The target was a protein from Aspergillus that contains a cupin type-1 domain, a fold built from β-strands. Its binding site combined strands bearing hydrophobic side chains with neighbouring loops rich in polar and acidic residues. The binder was a 63-residue miniprotein with two helices and a short C-terminal tail.

Target sequence: MGVFTLLSFLSLSSSVLAAPSQNQNKHLAATAIVNTPDNKSSAFQCWQINTPFDAATLDGTAAGAMNLALADVSKVNYVVRPPHEEYELHNAPNAQIVVYLSGSINITVPTKPEQQSFILGGGHGLFFAMDTEGEGHYATYPSDEQTVGLMIPLKDGKAPEHVVLDDKPCGTTSSIV

Starting binder sequence: GLAGLSPDERKRAIKEQARIRRPLKAPLRFFKAIDEEDPGNPETERIIAELKQMIKELNQGLV

This is the structural model for those sequences.
């Protein structure tokens, strides 16, 4: 509980002690590229991360920000790509979080070529690349500017706990739901 | 890596990396099938680990 957590509880010391504050039911939803159960192919899923923003452990933070301890990670790689690159079939080198800051990437998988995940860098540019085995996926970088992102290996390859909302990319690559 | 290459040089290098990576997939499947039928063989496990590491290194920096 550090001093911030205690102070957060103290900031709720106004006389409003009715029902406990309804913690936000808000969750991160994000596109994931996963291996199929047989490990032979790649597929898209739309994930909802089980831990909600401001999980019950941070009730009433005075900062007013929503926060989520998303995952333990081992490294952060900063990657810049030229415009208009097209990559052959490949796998994620690690189970990793990917955050595009600018530019864009389009990802397709051979098993369902009609499914495309177009990821625009910026506030919605976070996804999971988990398909370290099997056929892999294609990636193209259609922006006219450099595409800048962070490739962030998950510690021990472990994704955060989640439910699968759909067997396709999320409509927005990442969002709060 | 690919830094400092012209656009055409990068395109060729990307294709060459795929050319090297692609043939590793079939042996990997073959030895994984052997391992499934005879689990715990240290030589099979070593070969699988080496193939996986080679593919991983060829994929560094990708998504």
């Amino acid at each position: 509980m550090g001093v911030f957590t205690l102070l957060s509880f103290l900031s709720l010391s106004s006389s409003v002690l009715a029902a406990p504050s309804q913690n936000q039911n808000k969750h991160l939803a994000a596109t994931a590229i996963v291996n199929t159960p047989d490990n032979k192919s790649s597929a898209f899923q739309c994930w909802q991360i089980n831990t909600p923003f401001d999980a019950a452990t941070l009730d009433g933070t005075a900062a007013g920000a929503m926060n989520l301890a998303l995952a333990d990670v081992s490294k952060v790689n900063y990657v810049v790509r030229p415009p208009h690159e097209e990559y052959e079939l490949h796998n994620a080198p690690n189970a990793q979080i990917v955050v595009y800051l600018s530019g864009s990437i389009n990802i397709t998988v051979p098993t369902k070529p009609e499914q495309q995940s177009f990821i625009l860098g910026g506030g919605h540019g976070l996804f999971f690349a988990m398909d370290t085995e099997g056929e892999g996926h294609y990636a193209t970088y259609p922006s006219d500017e450099q595409t800048v992102g962070l490739m962030i290996p998950l510690k021990d390859g472990k994704a955060p706990e989640h439910v699968v909302l759909d067997d396709k990319p999320c409509g927005t690559t990442s969002s709060i739901v | 890596g690919l830094a400092g290459l012209s656009p055409d040089e990068r395109k060729r290098a990307i294709k060459e990396q795929a050319r090297i990576r692609r043939p590793l997939k079939a042996p990997l499947r073959f030895f994984k099938a052997i391992d499934e039928e005879d689990p715990g063989n240290p030589e099979t496990e070593r070969i699988i680990a080496e193939l996986k590491q080679m593919i991983k290194e060829l994929n560094q920096g990708l998504v």

All structures and outcomes here came from a computational model, so they are predictions that no experiment has checked.

At the start, the binder's first helix ran along target residues 81 to 91, its second met Pro93, Asn94 and Glu133, and its tail reached the strands. Below, residues numbered up to 63 are the binder's, and higher numbers are the target's. Each trial was made from, and compared with, the best design so far, called the parent.

Trial 1 put lysine in place of Arg22, histidine in place of Ile55 and tryptophan in place of Gly61, and was predicted to bind worse. The two helix positions had made little or no contact, while Gly61 in the tail had hydrogen-bonded to target Arg81 through its backbone. The variant had no reliable pose, leaving the cause uncertain, and the parent stayed.

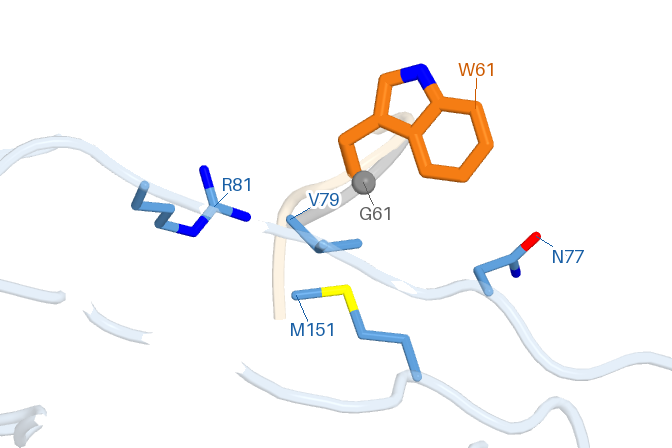
Tryptophan in place of Gly61 near target Asn77, Val79, Arg81 and Met151, with the old side chain gray, the new one orange and target residues blue. Only one of the repeated predictions is pictured each time, with dashes for its possible hydrogen bonds; the description keeps to bonds found in a majority of the models.

With phenylalanine in place of Leu2 and methionine in place of Leu62, trial 2 had higher predicted affinity and became the parent. Position 2, in the N-terminal loop, made no steady contact before or after. Met62 kept leucine's packing against Tyr87 and His90 and its backbone hydrogen bond to Gln96, while Val63 gained packing on His137. Flexible methionine may have let the tail settle, but neither mutation was tested alone.

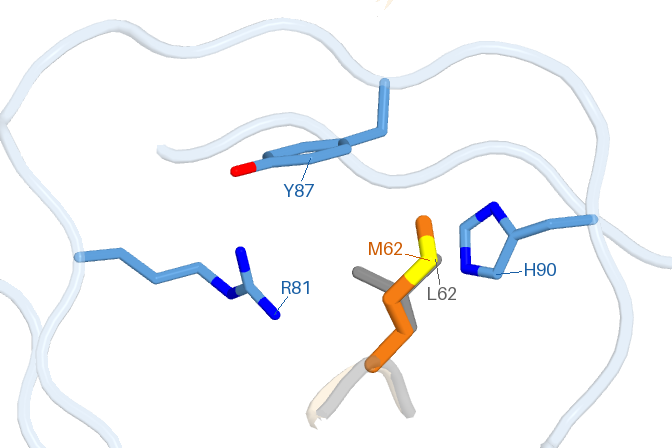
Methionine in place of Leu62, with target Arg81, Tyr87 and His90.

Trial 3, with asparagine in place of Gly1 and valine in place of Pro23, outperformed the parent in silico, and both mutations were kept. Neither position steadily touched the target. Elsewhere, Lys25 gained a hydrogen bond to the Glu135 backbone, and Val63 lost contact with Val98 and Met151 and its packing on His137. Removing a proline may have steadied the first helix, though the contacts did not explain the gain.

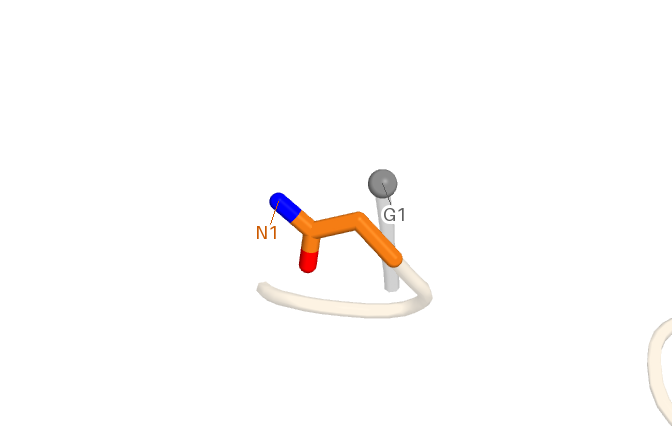
Asparagine in place of Gly1, with no target residue close enough to draw.

Trial 4 placed tyrosine in place of Arg21, in the first helix, and was predicted to bind far worse. Arginine had packed on His90 and hydrogen-bonded to the Leu89 backbone. Tyrosine lay against Leu89, His90 and Asn91 and bonded to Asn91, but Lys25 lost its bond to Glu135, and Asn59 let go of Asn91 and Pro93. In this setting the ring apparently unsettled its neighbours, and it was dropped.

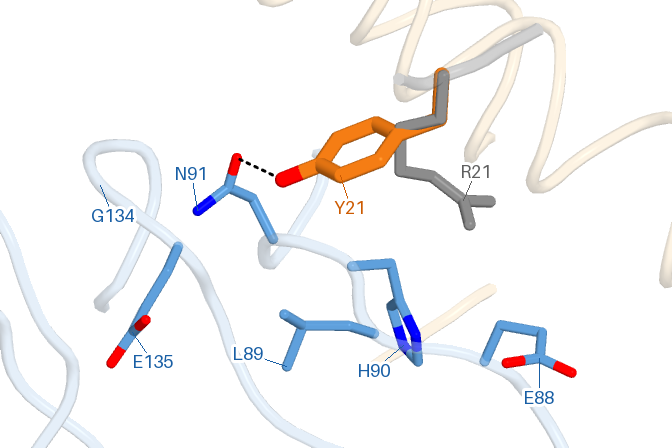
Tyrosine in place of Arg21, with target Glu88 to Asn91, Gly134 and Glu135.

In trial 5, arginine in place of Ile14, phenylalanine in place of Gly61 and leucine in place of Met62 lowered predicted affinity. Arg14, in the first helix, kept isoleucine's contact with Tyr87 and added a salt bridge to Glu85 and a bond to the Glu86 backbone. Phe61 added packing on Asn77 and Val79, Leu62 matched methionine's contacts, and Phe2 reached the target. These additions did not explain the decline, and the set was discarded.

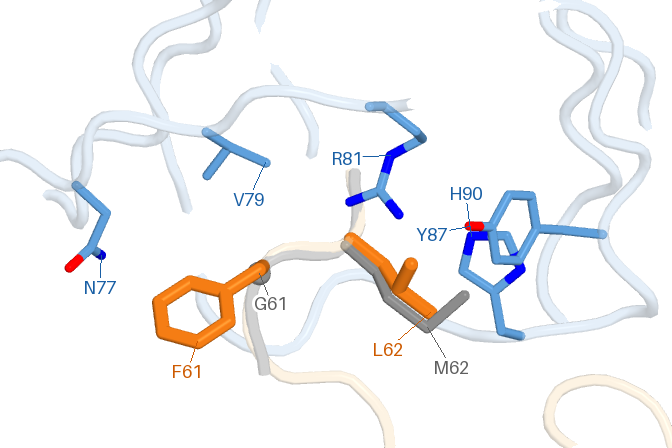
Leucine in place of Met62 and phenylalanine in place of Gly61, with target Asn77, Val79, Arg81, Tyr87 and His90.

Trial 6 introduced glutamine in place of Val63, and the predicted effect was strongly negative. The terminal valine had nestled against Tyr100, Ile105 and Phe127, with a backbone bond to His137. The variant could not be placed with confidence, probably because a longer, polar side chain suited this hydrophobic pocket poorly. Valine stayed.

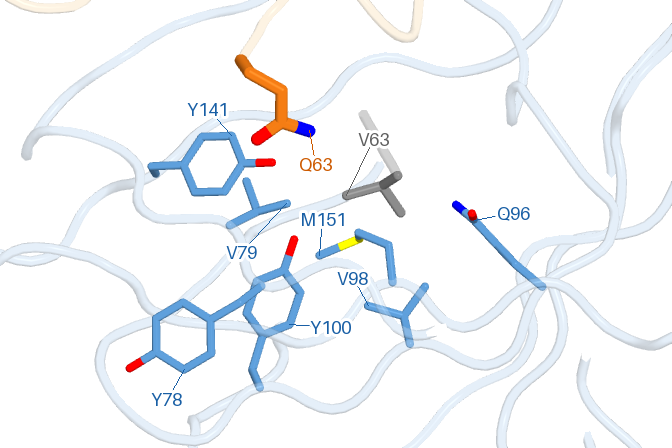
Glutamine in place of Val63, laid onto the parent's pose, with target residues including Val98, Tyr100 and Met151.

Trial 7 combined tyrosine in place of Arg21, methionine in place of Lys25 and asparagine in place of Lys32, and was predicted to bind better. Tyr21 made the contacts seen in trial 4 and also hydrogen-bonded to the backbones of Asn91, Gly134 and Glu135. Lys25 had bonded to those same residues, whereas Met25 simply packed on Gly134. Asn32 gave up a salt bridge to Glu133, Lys15 lost one to Glu88, and Phe2 settled on Val80, Arg81 and Pro82. Since tyrosine alone had fared badly, its value depended on the accompanying mutations; plausibly, removing Lys25 freed partners for its hydroxyl. This variant became the parent.

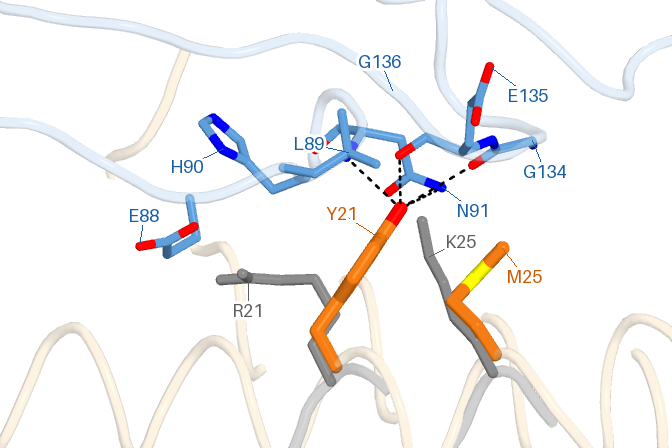
Tyrosine in place of Arg21 and methionine in place of Lys25, with target Glu88 to Asn91 and Gly134 to Gly136.

Trial 8 put glutamine in place of Val63 in the new parent, and predicted affinity was far lower. Valine's packing on Ile105 and Phe127 gave way to an uncertain pose. The pocket seemed to disfavour glutamine in both backgrounds, and valine was retained.

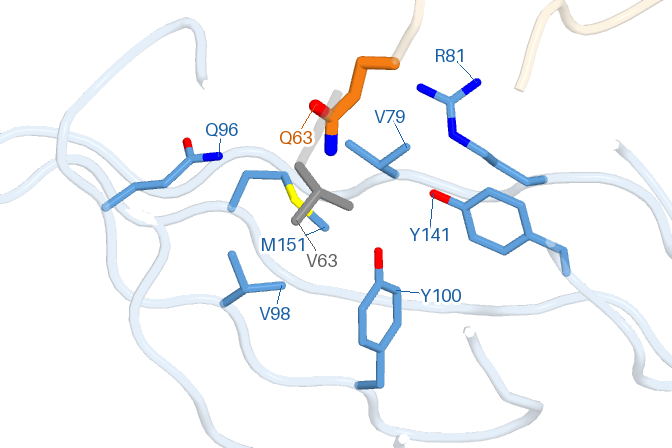
Glutamine in place of Val63, overlaid on the parent's pose, with target residues including Val79, Val98 and Tyr141.

Carrying tyrosine in place of Lys52 and lysine in place of Ile55, trial 9 underperformed badly in silico and was set aside. In the second helix, Lys52 had formed a salt bridge with Glu133, and Ile55 had only grazed Asn91. No dependable pose emerged. Tyrosine could not supply the positive charge, which may have mattered, though either mutation could have been responsible.

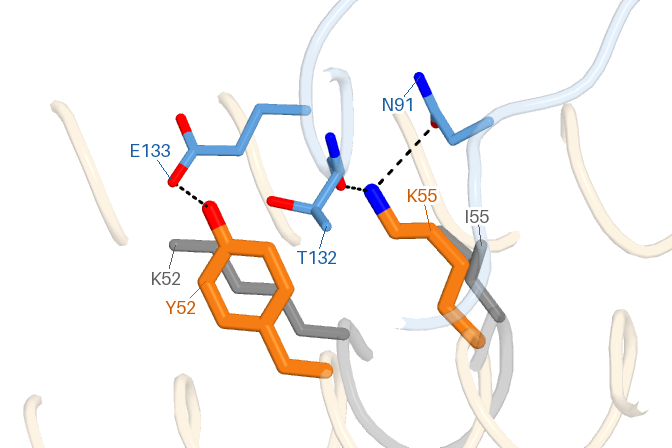
Lysine in place of Ile55 and tyrosine in place of Lys52, with target Asn91, Thr132 and Glu133.

Trial 10 had glutamate in place of Met62 and leucine in place of Val63, and was predicted to bind much worse. Met62 had rested on Tyr87 and His90, and Val63 on Ile105 and Phe127, but the variant found no convincing pose. Burying a charge or crowding the pocket could each have been costly. Neither mutation was kept.

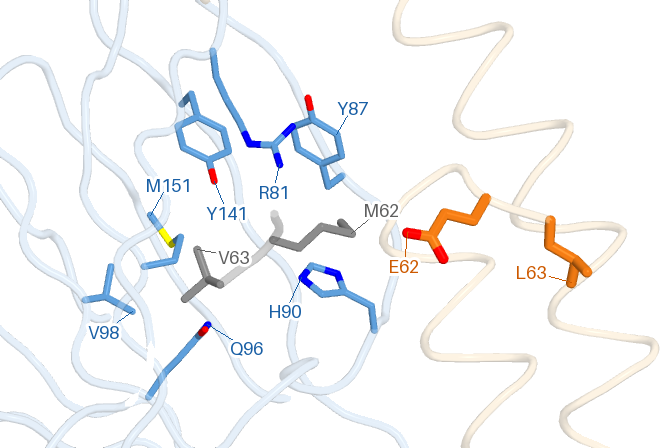
Leucine in place of Val63 and glutamate in place of Met62, laid onto the parent's pose, with target residues including Tyr87, His90 and Val98.

For trial 11, with glutamate in place of Tyr21, alanine in place of Met25 and methionine in place of Lys56, the predicted effect was strongly negative. The first two residues had engaged the loops around Asn91 and Gly134, and Lys56 had packed on Pro93 and bonded to Asn94. The pose became unreliable. An acid near target Glu135 was one plausible cause, and the parent remained.

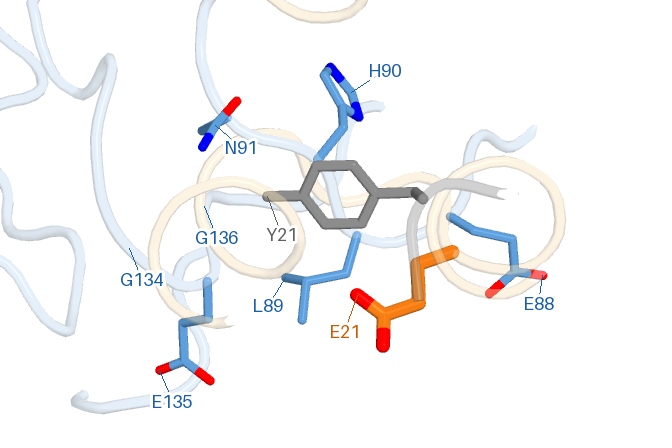
Glutamate in place of Tyr21, laid onto the parent's pose, with target Glu88 to Asn91 and Gly134 to Gly136.

Trial 12, lysine in place of Phe30, left predicted affinity about the same. Neither side chain at this first-helix position made steady contact with the target, which probably explained the tolerance. Phenylalanine stayed.

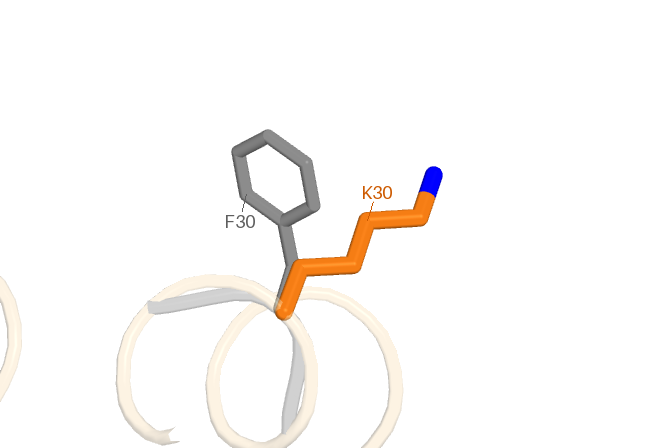
Lysine in place of Phe30, with no target residue near enough to show.

With phenylalanine in place of Lys56 and histidine in place of Asn59, trial 13 fell far below the parent in silico and was dropped. Both original residues had packed on Pro93, with Lys56 hydrogen-bonding to Asn94 and Asn59 to the side chain and backbone of Asn91. The variant had no trustworthy pose, perhaps because rigid rings could not reproduce this polar fit.

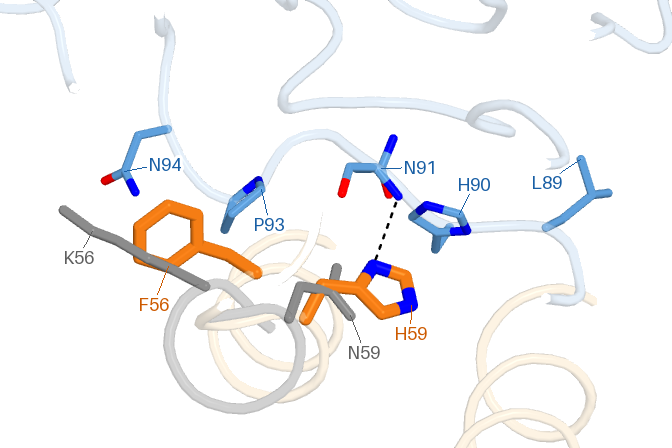
Histidine in place of Asn59 and phenylalanine in place of Lys56, with target Leu89 to Asn91, Pro93 and Asn94.

Trial 14 put valine in place of Phe2, valine in place of Ile14 and phenylalanine in place of Tyr21, and predicted affinity was much lower. Val2 kept Pro82 but lost Val80, Arg81 and Gln146, while Val14 still touched Tyr87. Phe21 preserved the ring's packing but lost all of tyrosine's hydrogen bonds. This suggested a role for the hydroxyl, although the smaller residue at position 2 may have shared the cost. The parent was retained.

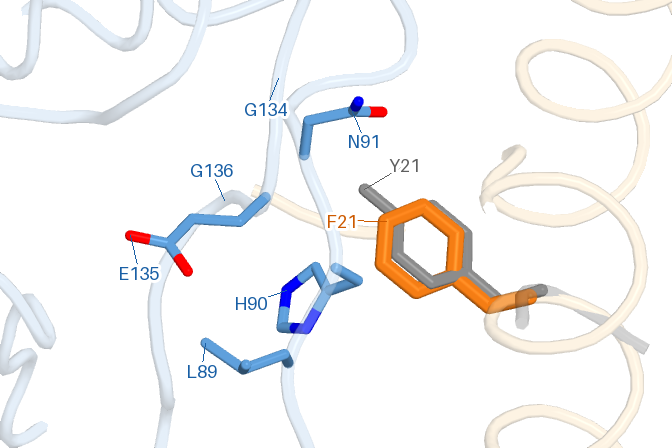
Phenylalanine in place of Tyr21, with target Leu89 to Asn91 and Gly134 to Gly136.

Trial 15, with histidine in place of Arg10 and asparagine in place of Lys52, was predicted to bind far worse and was not kept. Arg10, in the first helix, had formed a salt bridge with Glu85 and a hydrogen bond with Tyr87, despite lying near positively charged Arg81. His10 only packed on Pro82, and Asn52 lost Glu133. A new bridge from Arg22 to Glu88 apparently did not compensate.

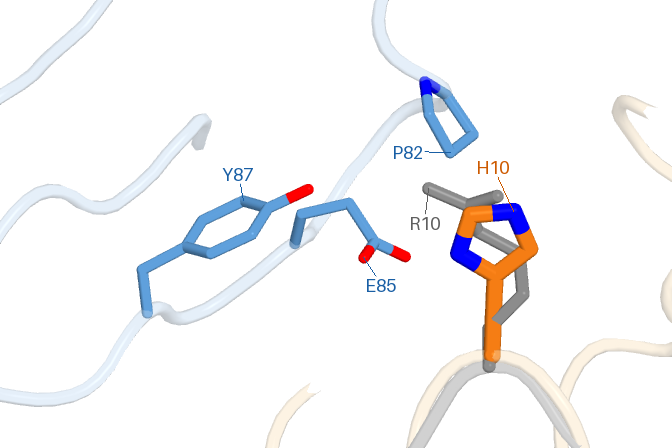
Histidine in place of Arg10, with target Pro82, Glu85 and Tyr87.

In trial 16, methionine in place of Phe2 and arginine in place of Tyr21 had a negative predicted effect. Met2 left phenylalanine's patch and merely brushed Tyr87. Arg21 kept hydrogen bonds to Asn91, Gly134 and Glu135 but no longer packed on Asn91, and Met25 lost Gly134. Reduced packing may have been the cost, and both aromatic residues stayed.

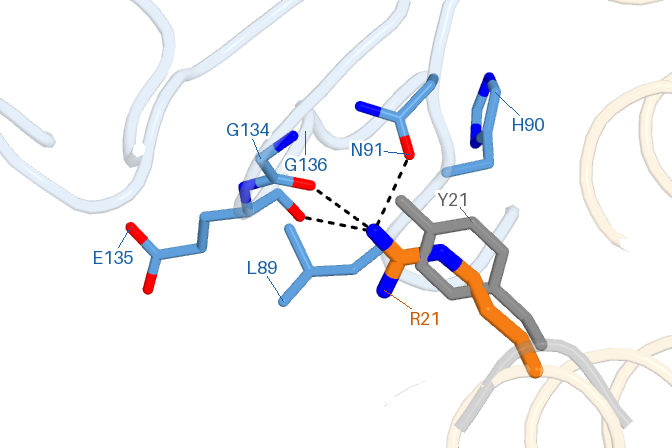
Arginine in place of Tyr21, with target Leu89 to Asn91 and Gly134 to Gly136.

Trial 17 placed glutamine in place of Arg10 and alanine in place of Val63, and greatly underperformed in silico. Gln10 touched only Pro82, losing Glu85 and Tyr87. Ala63 bonded to His137 through its backbone but was presumably too short to reach Ile105 and Phe127. Phe2 also lost its hold on Val80, Arg81 and Pro82. Both mutations were discarded.

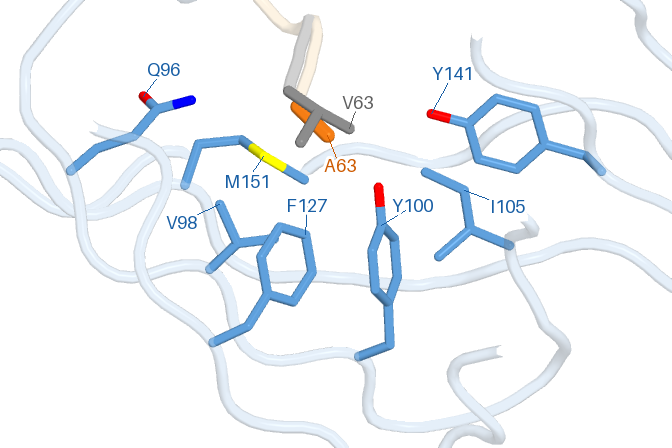
Alanine in place of Val63, with target residues including Tyr100, Ile105 and Phe127.

Trial 18 introduced histidine in place of Gln17, and predicted affinity was higher. Glutamine, in the first helix, had made no steady contact. Histidine lightly touched His90, and Ile14 gained packing on Glu85. Such small changes hardly explained the gain, though the helix may have seated more closely. The mutation was kept.

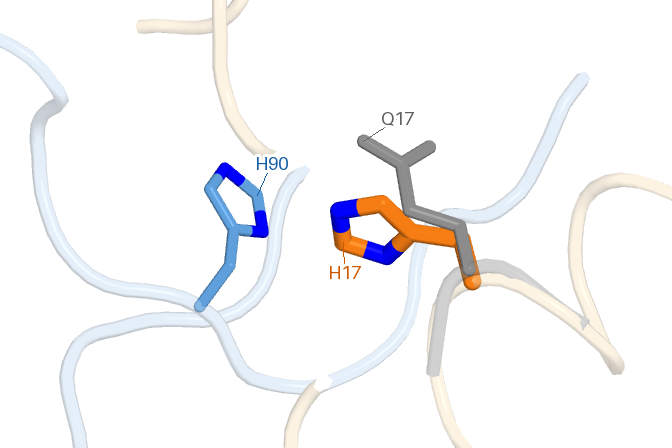
Histidine in place of Gln17, with target His90.

The trial 18 design was the best overall, with a confidently modelled interface and a predicted affinity far higher than at the start. It carried Asn1, Phe2, His17, Tyr21, Val23, Met25, Asn32 and Met62.

Final binder sequence: NFAGLSPDERKRAIKEHARIYRVLMAPLRFFNAIDEEDPGNPETERIIAELKQMIKELNQGMV

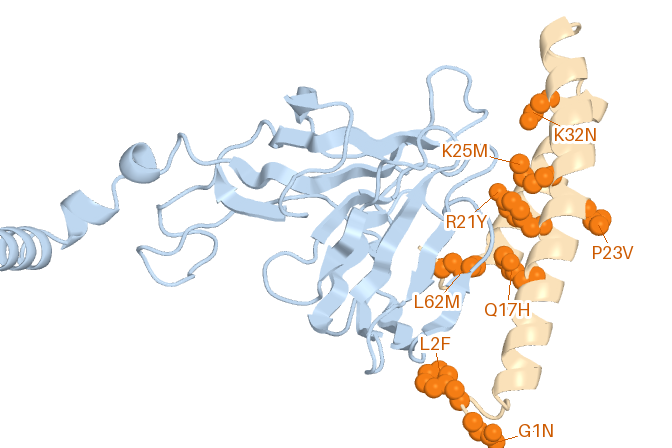
The final complex, with the target pale blue, the binder pale orange and side chains that differ from the start as orange spheres.

The predictions favoured a compact hydrophobic valine at binder position 63, against target Ile105 and Phe127, with methionine at 62 on Tyr87 and His90. They favoured tyrosine at 21, packing on one target loop and hydrogen-bonding to both, but only in the company of Met25 and Asn32. Histidine was preferred at 17. On evidence from combined mutations, they also favoured phenylalanine at 2 near Pro82, positive charges at 10 and 52 facing Glu85 and Glu133, and lysine at 56 and asparagine at 59 beside Pro93.

The clearest things to avoid were glutamine at 63 and Tyr21 in the presence of Lys25 and Lys32. Variants with larger or smaller side chains at 63, glutamate at 21 or 62, or rings at 56, 59 or 61 were also predicted to bind worse, although none of those mutations was tested alone.